Target, a KTSC domain-containing protein from Burkholderiaceae: MQRYDDPDENSTVIGYEIFQEAIRVYFRDGSAYLYNYFTPRPEKVERLKLLAVAGDGLHTYIAQAVRHRYAMKIR

Starting binder, a nanobody (VHH): QVQLQESGGGLVQAGGSLRLSCAASGTITSNNIMGWYRQAPGKQREWVAGILPSGATAYADFVKGRFTISRDNAKNTVFLQMNSLKPEDTAVYYCNRKDLYSASPTGPWGKGTQVTVSS

The two are predicted to dock like this:
Amino acid sequence: MQRYDDPDENSTVIGYEIFQEAIRVYFRDGSAYLYNYFTPRPEKVERLKLLAVAGDGLHTYIAQAVRHRYAMKIR
Amino acid sequence: QVQLQESGGGLVQAGGSLRLSCAASGTITSNNIMGWYRQAPGKQREWVAGILPSGATAYADFVKGRFTISRDNAKNTVFLQMNSLKPEDTAVYYCNRKDLYSASPTGPWGKGTQVTVSS
Repeated sequence: MQRYDDPDENSTVIGYEIFQEAIRVYFRDGSAYLYNYFTPRPEKVERLKLLAVAGDGLHTYIAQAVRHRYAMKIR
Repeated sequence: QVQLQESGGGLVQAGGSLRLSCAASGTITSNNIMGWYRQAPGKQREWVAGILPSGATAYADFVKGRFTISRDNAKNTVFLQMNSLKPEDTAVYYCNRKDLYSASPTGPWGKGTQVTVSS
């Protein structure tokens, strides 16, 4: 798990793992979700990767543009 | 290891344009994300734009369509086209390379290039 470092204190994201066609995101409440090219689609997955690595706005993008469109809930 | 060198900064009037370049001394691999960051005096370094090996791009909200990141893999170079510049864009601009799949710390920072936008 790579640590998500965002100065926004309201961020619920704590970590992530990047795969070729997916990203897994870990949340403060202990939940984790997989986002892949089937759900929510390649464009959104690539944006998630960029924001995760940048440490900027990942929580907001999930909440606004991805919402609950994950491929799998890991926990 | 890859060393990065930023160039293209300078003094420009508000509304003007600059094109920043980031030259890599080694091969930028297919696993590397490239990004631009900036740091104004007394502020924390903040992300500006990023580009994946796939060519996908993203920008910080304050960019509002004014900047465009691009890369030329043949030249191992990443660019930031900056249009409609504002005084609040004044900062030292840095490029950075990160490995997409590594849990390792961020890759090496460049020395930066100063951008100054006068009102």

The site centred on a target helix carrying E46, L50, L51, V53 and A54, flanked by strand residues I18 and F19 and loop residues Q2 and D56. The binder's CDR1, CDR2 and framework W47 lay against the helix, while CDR3 reached V53, the strand and Q2. Numbering is sequential along each chain, not by an antibody scheme.

All structures and outcomes here were computed, and none was tested experimentally. Each mutant was built on, and compared with, the best design up to that point, called the parent sequence.

## Mutant 1

The A56→I, T57→Y, A103→P mutant showed far better predicted binding. In CDR2, A56 had only grazed the helix, whereas the larger I56 lay against target E46 and R47, probably using the greasy stems of those charged side chains. Y57 made a backbone hydrogen bond to target R47, and P103 in CDR3 settled against Q2. Binder W47 also gained target L50, although binder S54 and S102 lost their hydrogen bonds. All three edits were carried forward, their individual shares unknown.

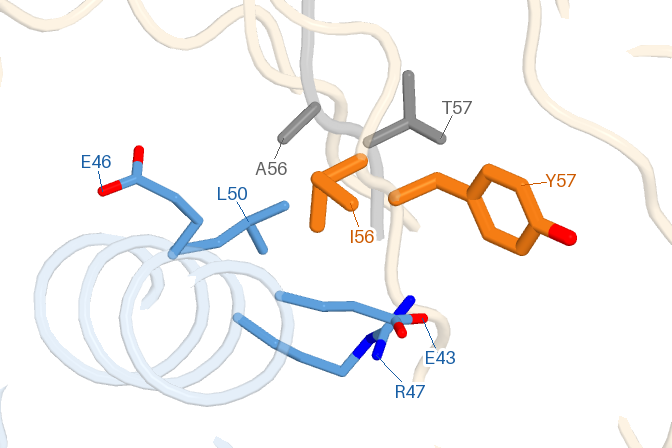
A56→I and T57→Y beside target E43, E46, R47 and L50, with old side chains gray, new ones orange and target residues blue. The close-ups each come from a single predicted structure, whose polar contacts are dashed; the text goes by what most predictions agree on, which may be fewer bonds.

## Mutant 2

Here N31→T, I56→A and P103→V sharply lowered predicted binding. Position 31 in CDR1 had no steady contact either way, and V103 still touched target Q2. Alanine at 56 gave up the packing on target E46 and R47, making it the likeliest culprit.

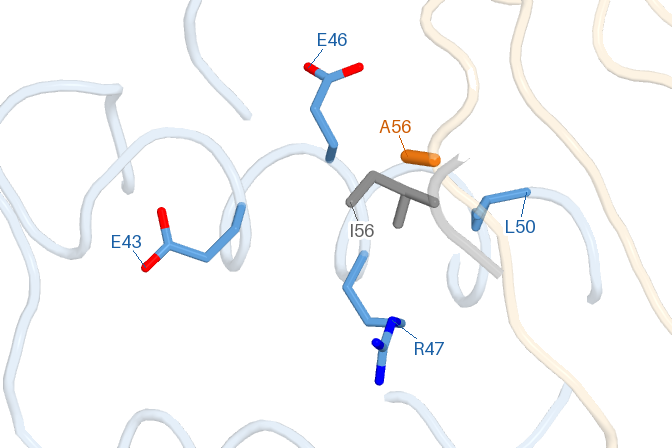
I56→A beside target E43, E46, R47 and L50.

## Mutant 3

The Y57→T, K98→R, P103→V mutant was predicted to perform far worse than the parent sequence. The contacts did not explain this: T57 kept the backbone bond to target R47, V103 kept Q2, and R98 in CDR3 even added a hydrogen bond to the backbone of target V53.

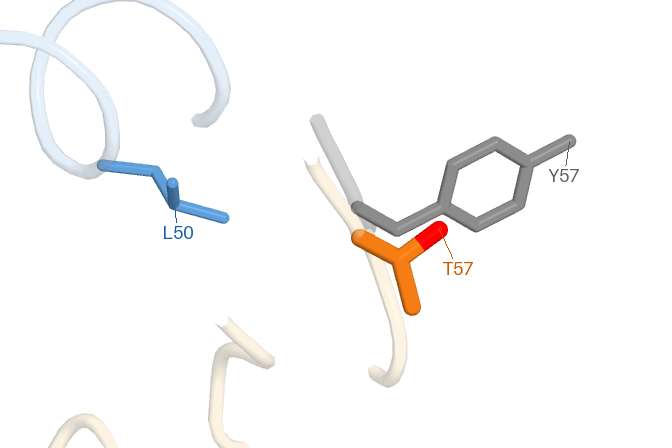
Y57→T near target L50.

## Mutant 4

L52→K with L100→V versus the parent sequence: a large predicted advantage to the parent. The mutant could not be placed reliably on the target. L52 in CDR2 had covered target E46 and L50, and L100 in CDR3 had covered I18 and K49. Lysine may have brought charge too near L50, and valine may have been too short.

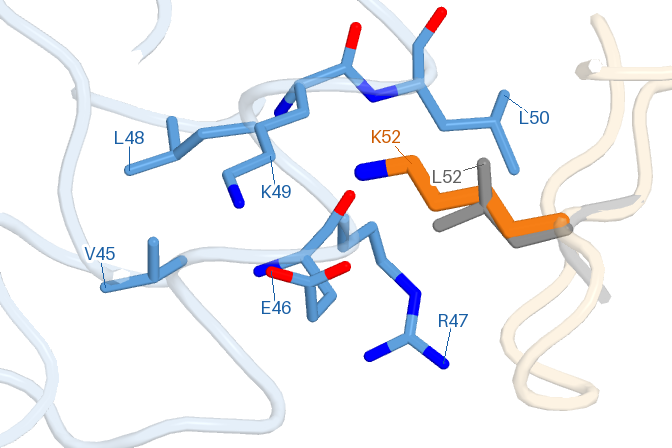
L52→K laid onto the parent's pose, beside target E46, R47, K49 and L50.

## Mutant 5

Put simply, I56→S, Y57→T and K98→S made the binder stick far less tightly in the prediction. No trustworthy pose emerged. Small polar residues plausibly could not replace the packing of I56 on target E46 and R47, or of K98 on V53.

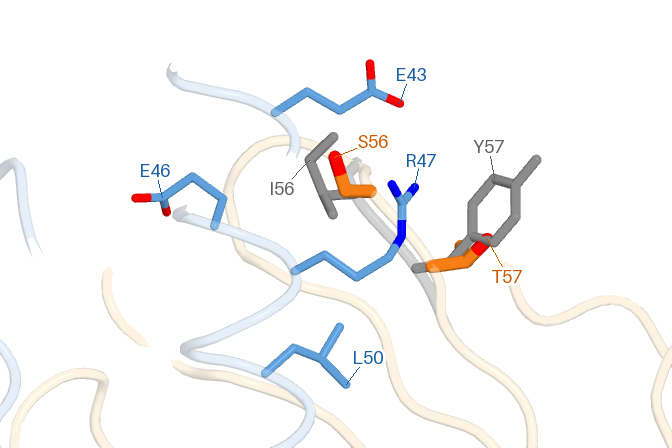
I56→S and Y57→T laid onto the parent's pose, near target E43, E46, R47 and L50.

## Mutant 6

With L52→I and Y57→F, the binder's modelled hold loosened. I52 still met target E46 and L50, and F57 kept the backbone bond to R47. The contacts thus offered no explanation, though altered branching or the missing hydroxyl could have mattered.

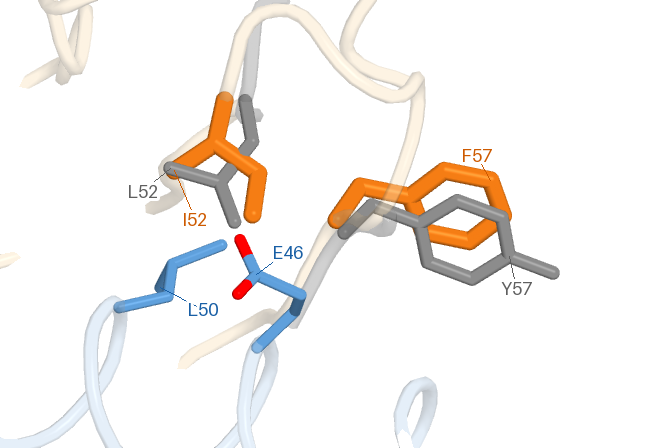
L52→I and Y57→F near target E46 and L50.

## Mutant 7

The I33→L, L100→D mutant showed much poorer predicted binding. In CDR1, L33 kept target L50 but lost V53. D100 abandoned target I18 and K49, presumably because a short carboxylate suits that greasy surface poorly, even with a lysine nearby. Binder Y101 shifted from F19 to E46 and K49, and binder D61 came near the like-charged target D56.

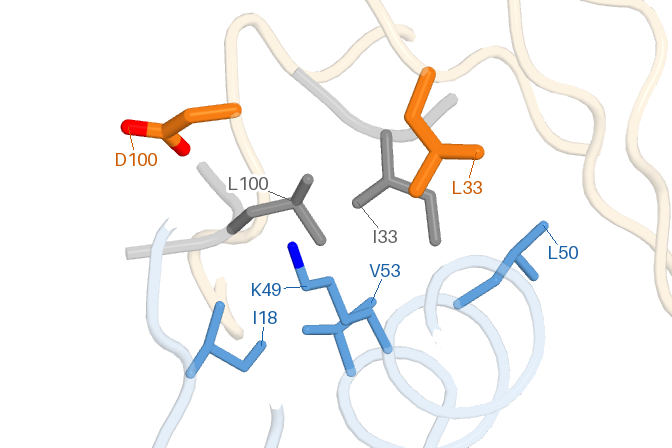
I33→L and L100→D beside target I18, K49, L50 and V53.

## Mutant 8

Here Y57→M and Y101→D lowered predicted binding severely, leaving the binder's placement uncertain. The Y101 ring in CDR3 had rested on target I18, F19 and Q20, a largely nonpolar patch that aspartate would be expected to cover badly. The loss of tyrosine at 57 may also have contributed.

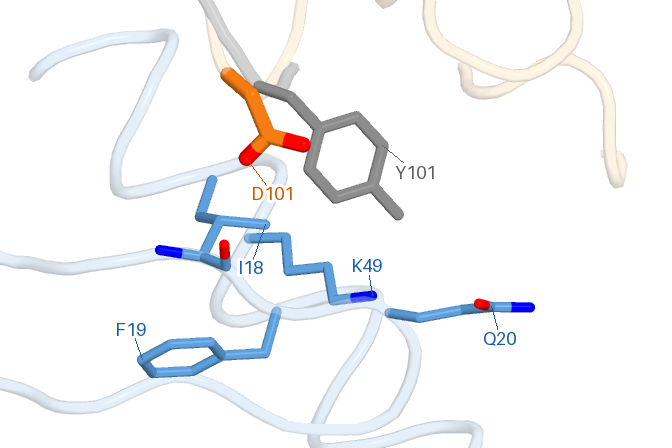
Y101→D laid onto the parent's pose, beside target I18, F19, Q20 and K49.

## Mutant 9

Against the target, the N31→S, P53→L mutant was predicted to outperform the parent sequence. Neither position made steady contact before or after, so any effect was probably indirect, perhaps through the shape of CDR2 once its proline was gone. Both edits were kept.

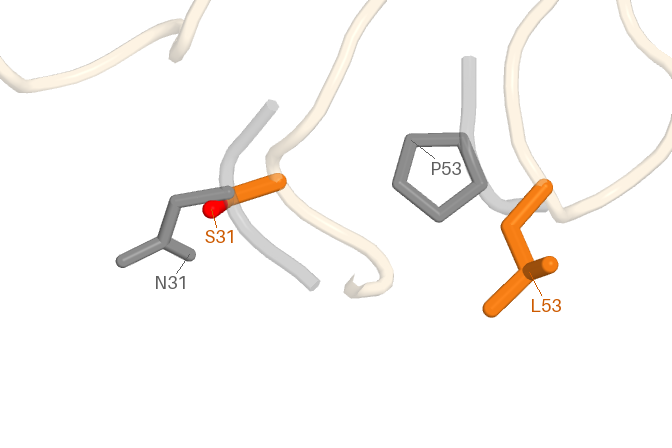
N31→S and P53→L, with no target residue close enough to draw.

## Mutant 10

G50→N with I56→V versus the parent sequence: the prediction favored the parent. N50 in CDR2 pressed on target L50, which glycine had merely brushed, but binder W47 lost that leucine and K98 lost target V53. The shorter V56 kept target E46 and R47 but no longer reached E43. The new side chain at 50 may have displaced better packing.

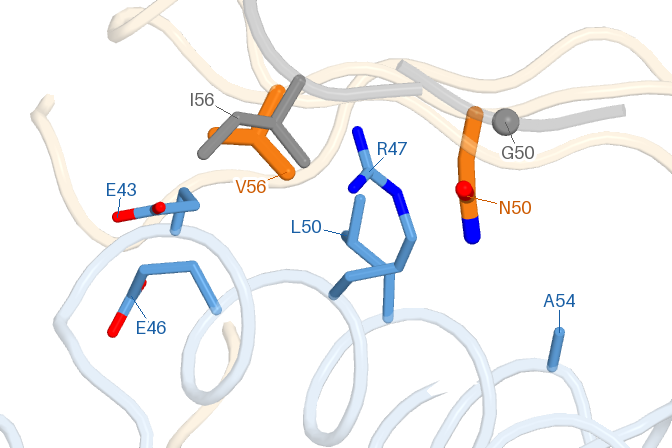
I56→V and G50→N beside target E43, E46, R47, L50 and A54.

## Mutant 11

In short, Y57→N, L100→N and Y101→A left the binder predicted to stick far more weakly, without a credible pose. In the parent sequence, L100 had leaned on target K49, while Y101 hydrogen bonded to it and covered I18, F19 and Q20. Stripping so much nonpolar surface from CDR3 was a plausible cause, though position 57 changed too.

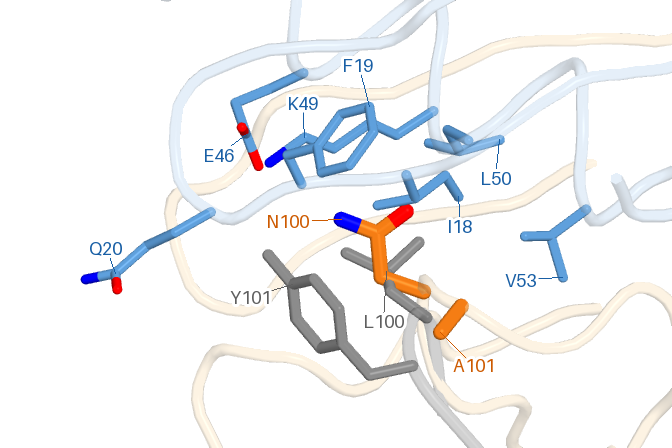
Y101→A and L100→N laid onto the parent's pose, near target I18, F19, Q20 and K49.

## Mutant 12

With I33→V, L100→M and Y101→F, the computed hold on the target tightened. V33 retained target L50 and V53. The long, flexible M100 spanned target I18, K49 and V53, where leucine had been touching only K49. F101 kept I18, F19 and Q20 but gave up the hydrogen bond to K49, suggesting that the ring mattered more than the hydroxyl. All three edits entered the parent sequence.

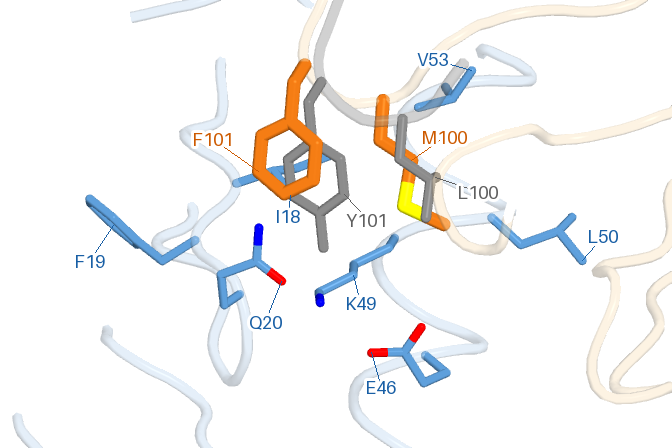
Y101→F and L100→M beside target I18, F19, Q20, K49 and V53.

## Mutant 13

The G50→M, A58→W mutant showed far poorer predicted binding, and its pose was unreliable. In CDR2, G50 had skimmed target L50 and A58 had fitted against L50 and L51. There was probably no room for this much bulk so close to the helix.

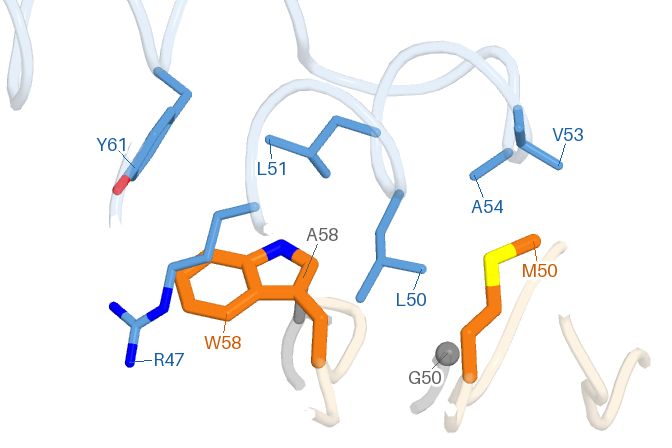
A58→W and G50→M near target R47, L50, L51, V53 and A54.

## Mutant 14

Here V33→M and Y57→F lowered predicted binding. M33 added target K49 to its contacts with L50 and V53, but binder M100 lost V53, so the methionines may have competed for space. F57 kept its backbone bond, though this was the second setback involving that edit.

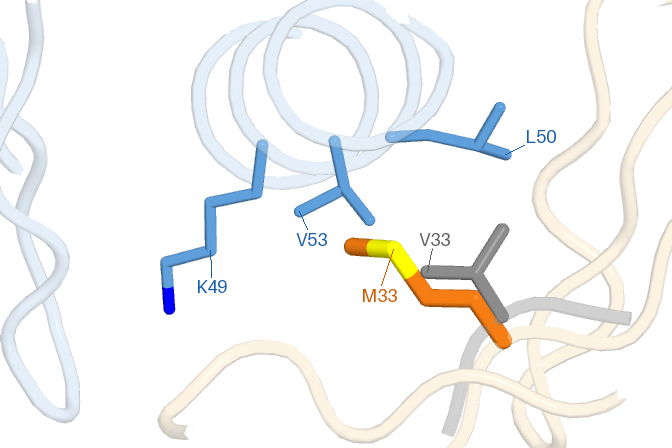
V33→M beside target K49, L50 and V53.

## Mutant 15

The V33→F, G50→P, F101→Y mutant performed far worse than the parent sequence in the prediction, with no dependable pose. A ring at 33 may have crowded target L50 and V53, and proline at 50 may have strained the binder's backbone. Tyrosine at 101 had been tolerated earlier, making it a less likely cause.

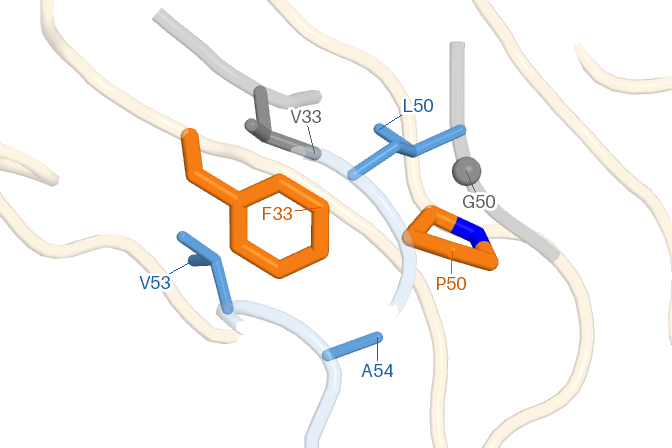
V33→F and G50→P near target L50, V53 and A54.

## Mutant 16

K98→R, M100→L and F101→Y versus the parent sequence: the predicted advantage went to the parent. R98 again hydrogen bonded to the backbone of target V53, but L100 lost I18, Y101 lost Q20 and binder V33 lost V53. The added bond apparently did not make up for the reduced packing.

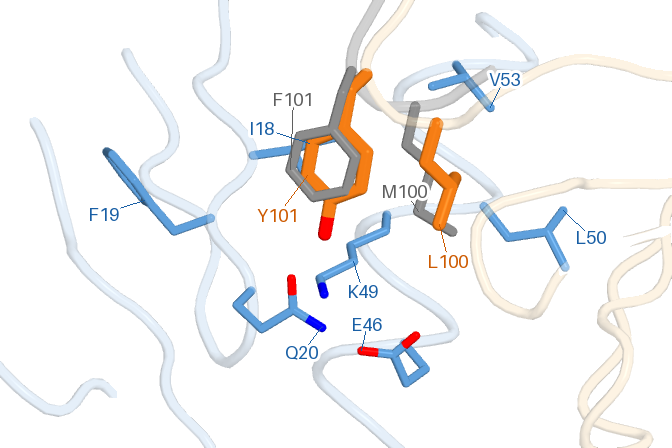
M100→L and F101→Y beside target I18, F19, Q20, K49 and V53.

## What this target wants

Mutant 12 was the best overall, with a confidently modelled interface and far better predicted binding than the start. It carried N31→S, I33→V, P53→L, A56→I, T57→Y, L100→M, Y101→F and A103→P.

Final sequence: QVQLQESGGGLVQAGGSLRLSCAASGTITSSNVMGWYRQAPGKQREWVAGILLSGIYAYADFVKGRFTISRDNAKNTVFLQMNSLKPEDTAVYYCNRKDMFSPSPTGPWGKGTQVTVSS

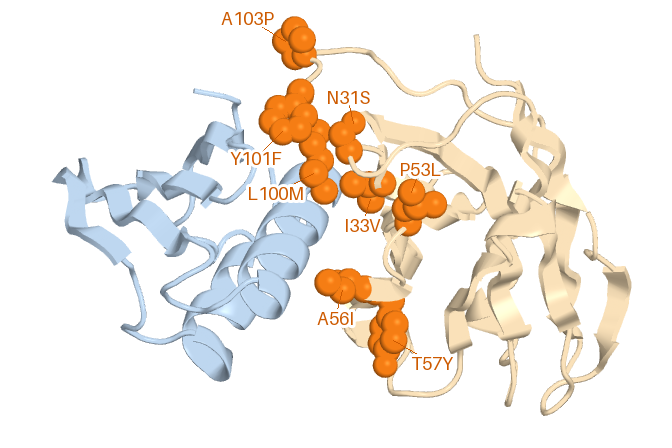
The final complex, with the target pale blue, the binder pale orange and side chains that differ from the start as orange spheres.

The predictions favored close nonpolar packing over extra hydrogen bonds, although edits always came in groups and no single preference was isolated. Around target L50, L51 and V53, they favored a compact branched residue at binder position 33, leucine at 52, small residues at 50 and 58, and the stem of K98, alongside the untouched W47. Target E43, E46 and R47 suited isoleucine at 56. Tyrosine was favored at 57, although its steady contact was through the backbone. In CDR3, flexible methionine at 100 bridged target I18, K49 and V53, and an aromatic ring at 101 covered I18, F19 and Q20.

The predictions argued against bulk at binder positions 33, 50 and 58, shrinking 56, replacing Y57, K98 or P103, and putting charged or small polar residues at 52, 100 or 101.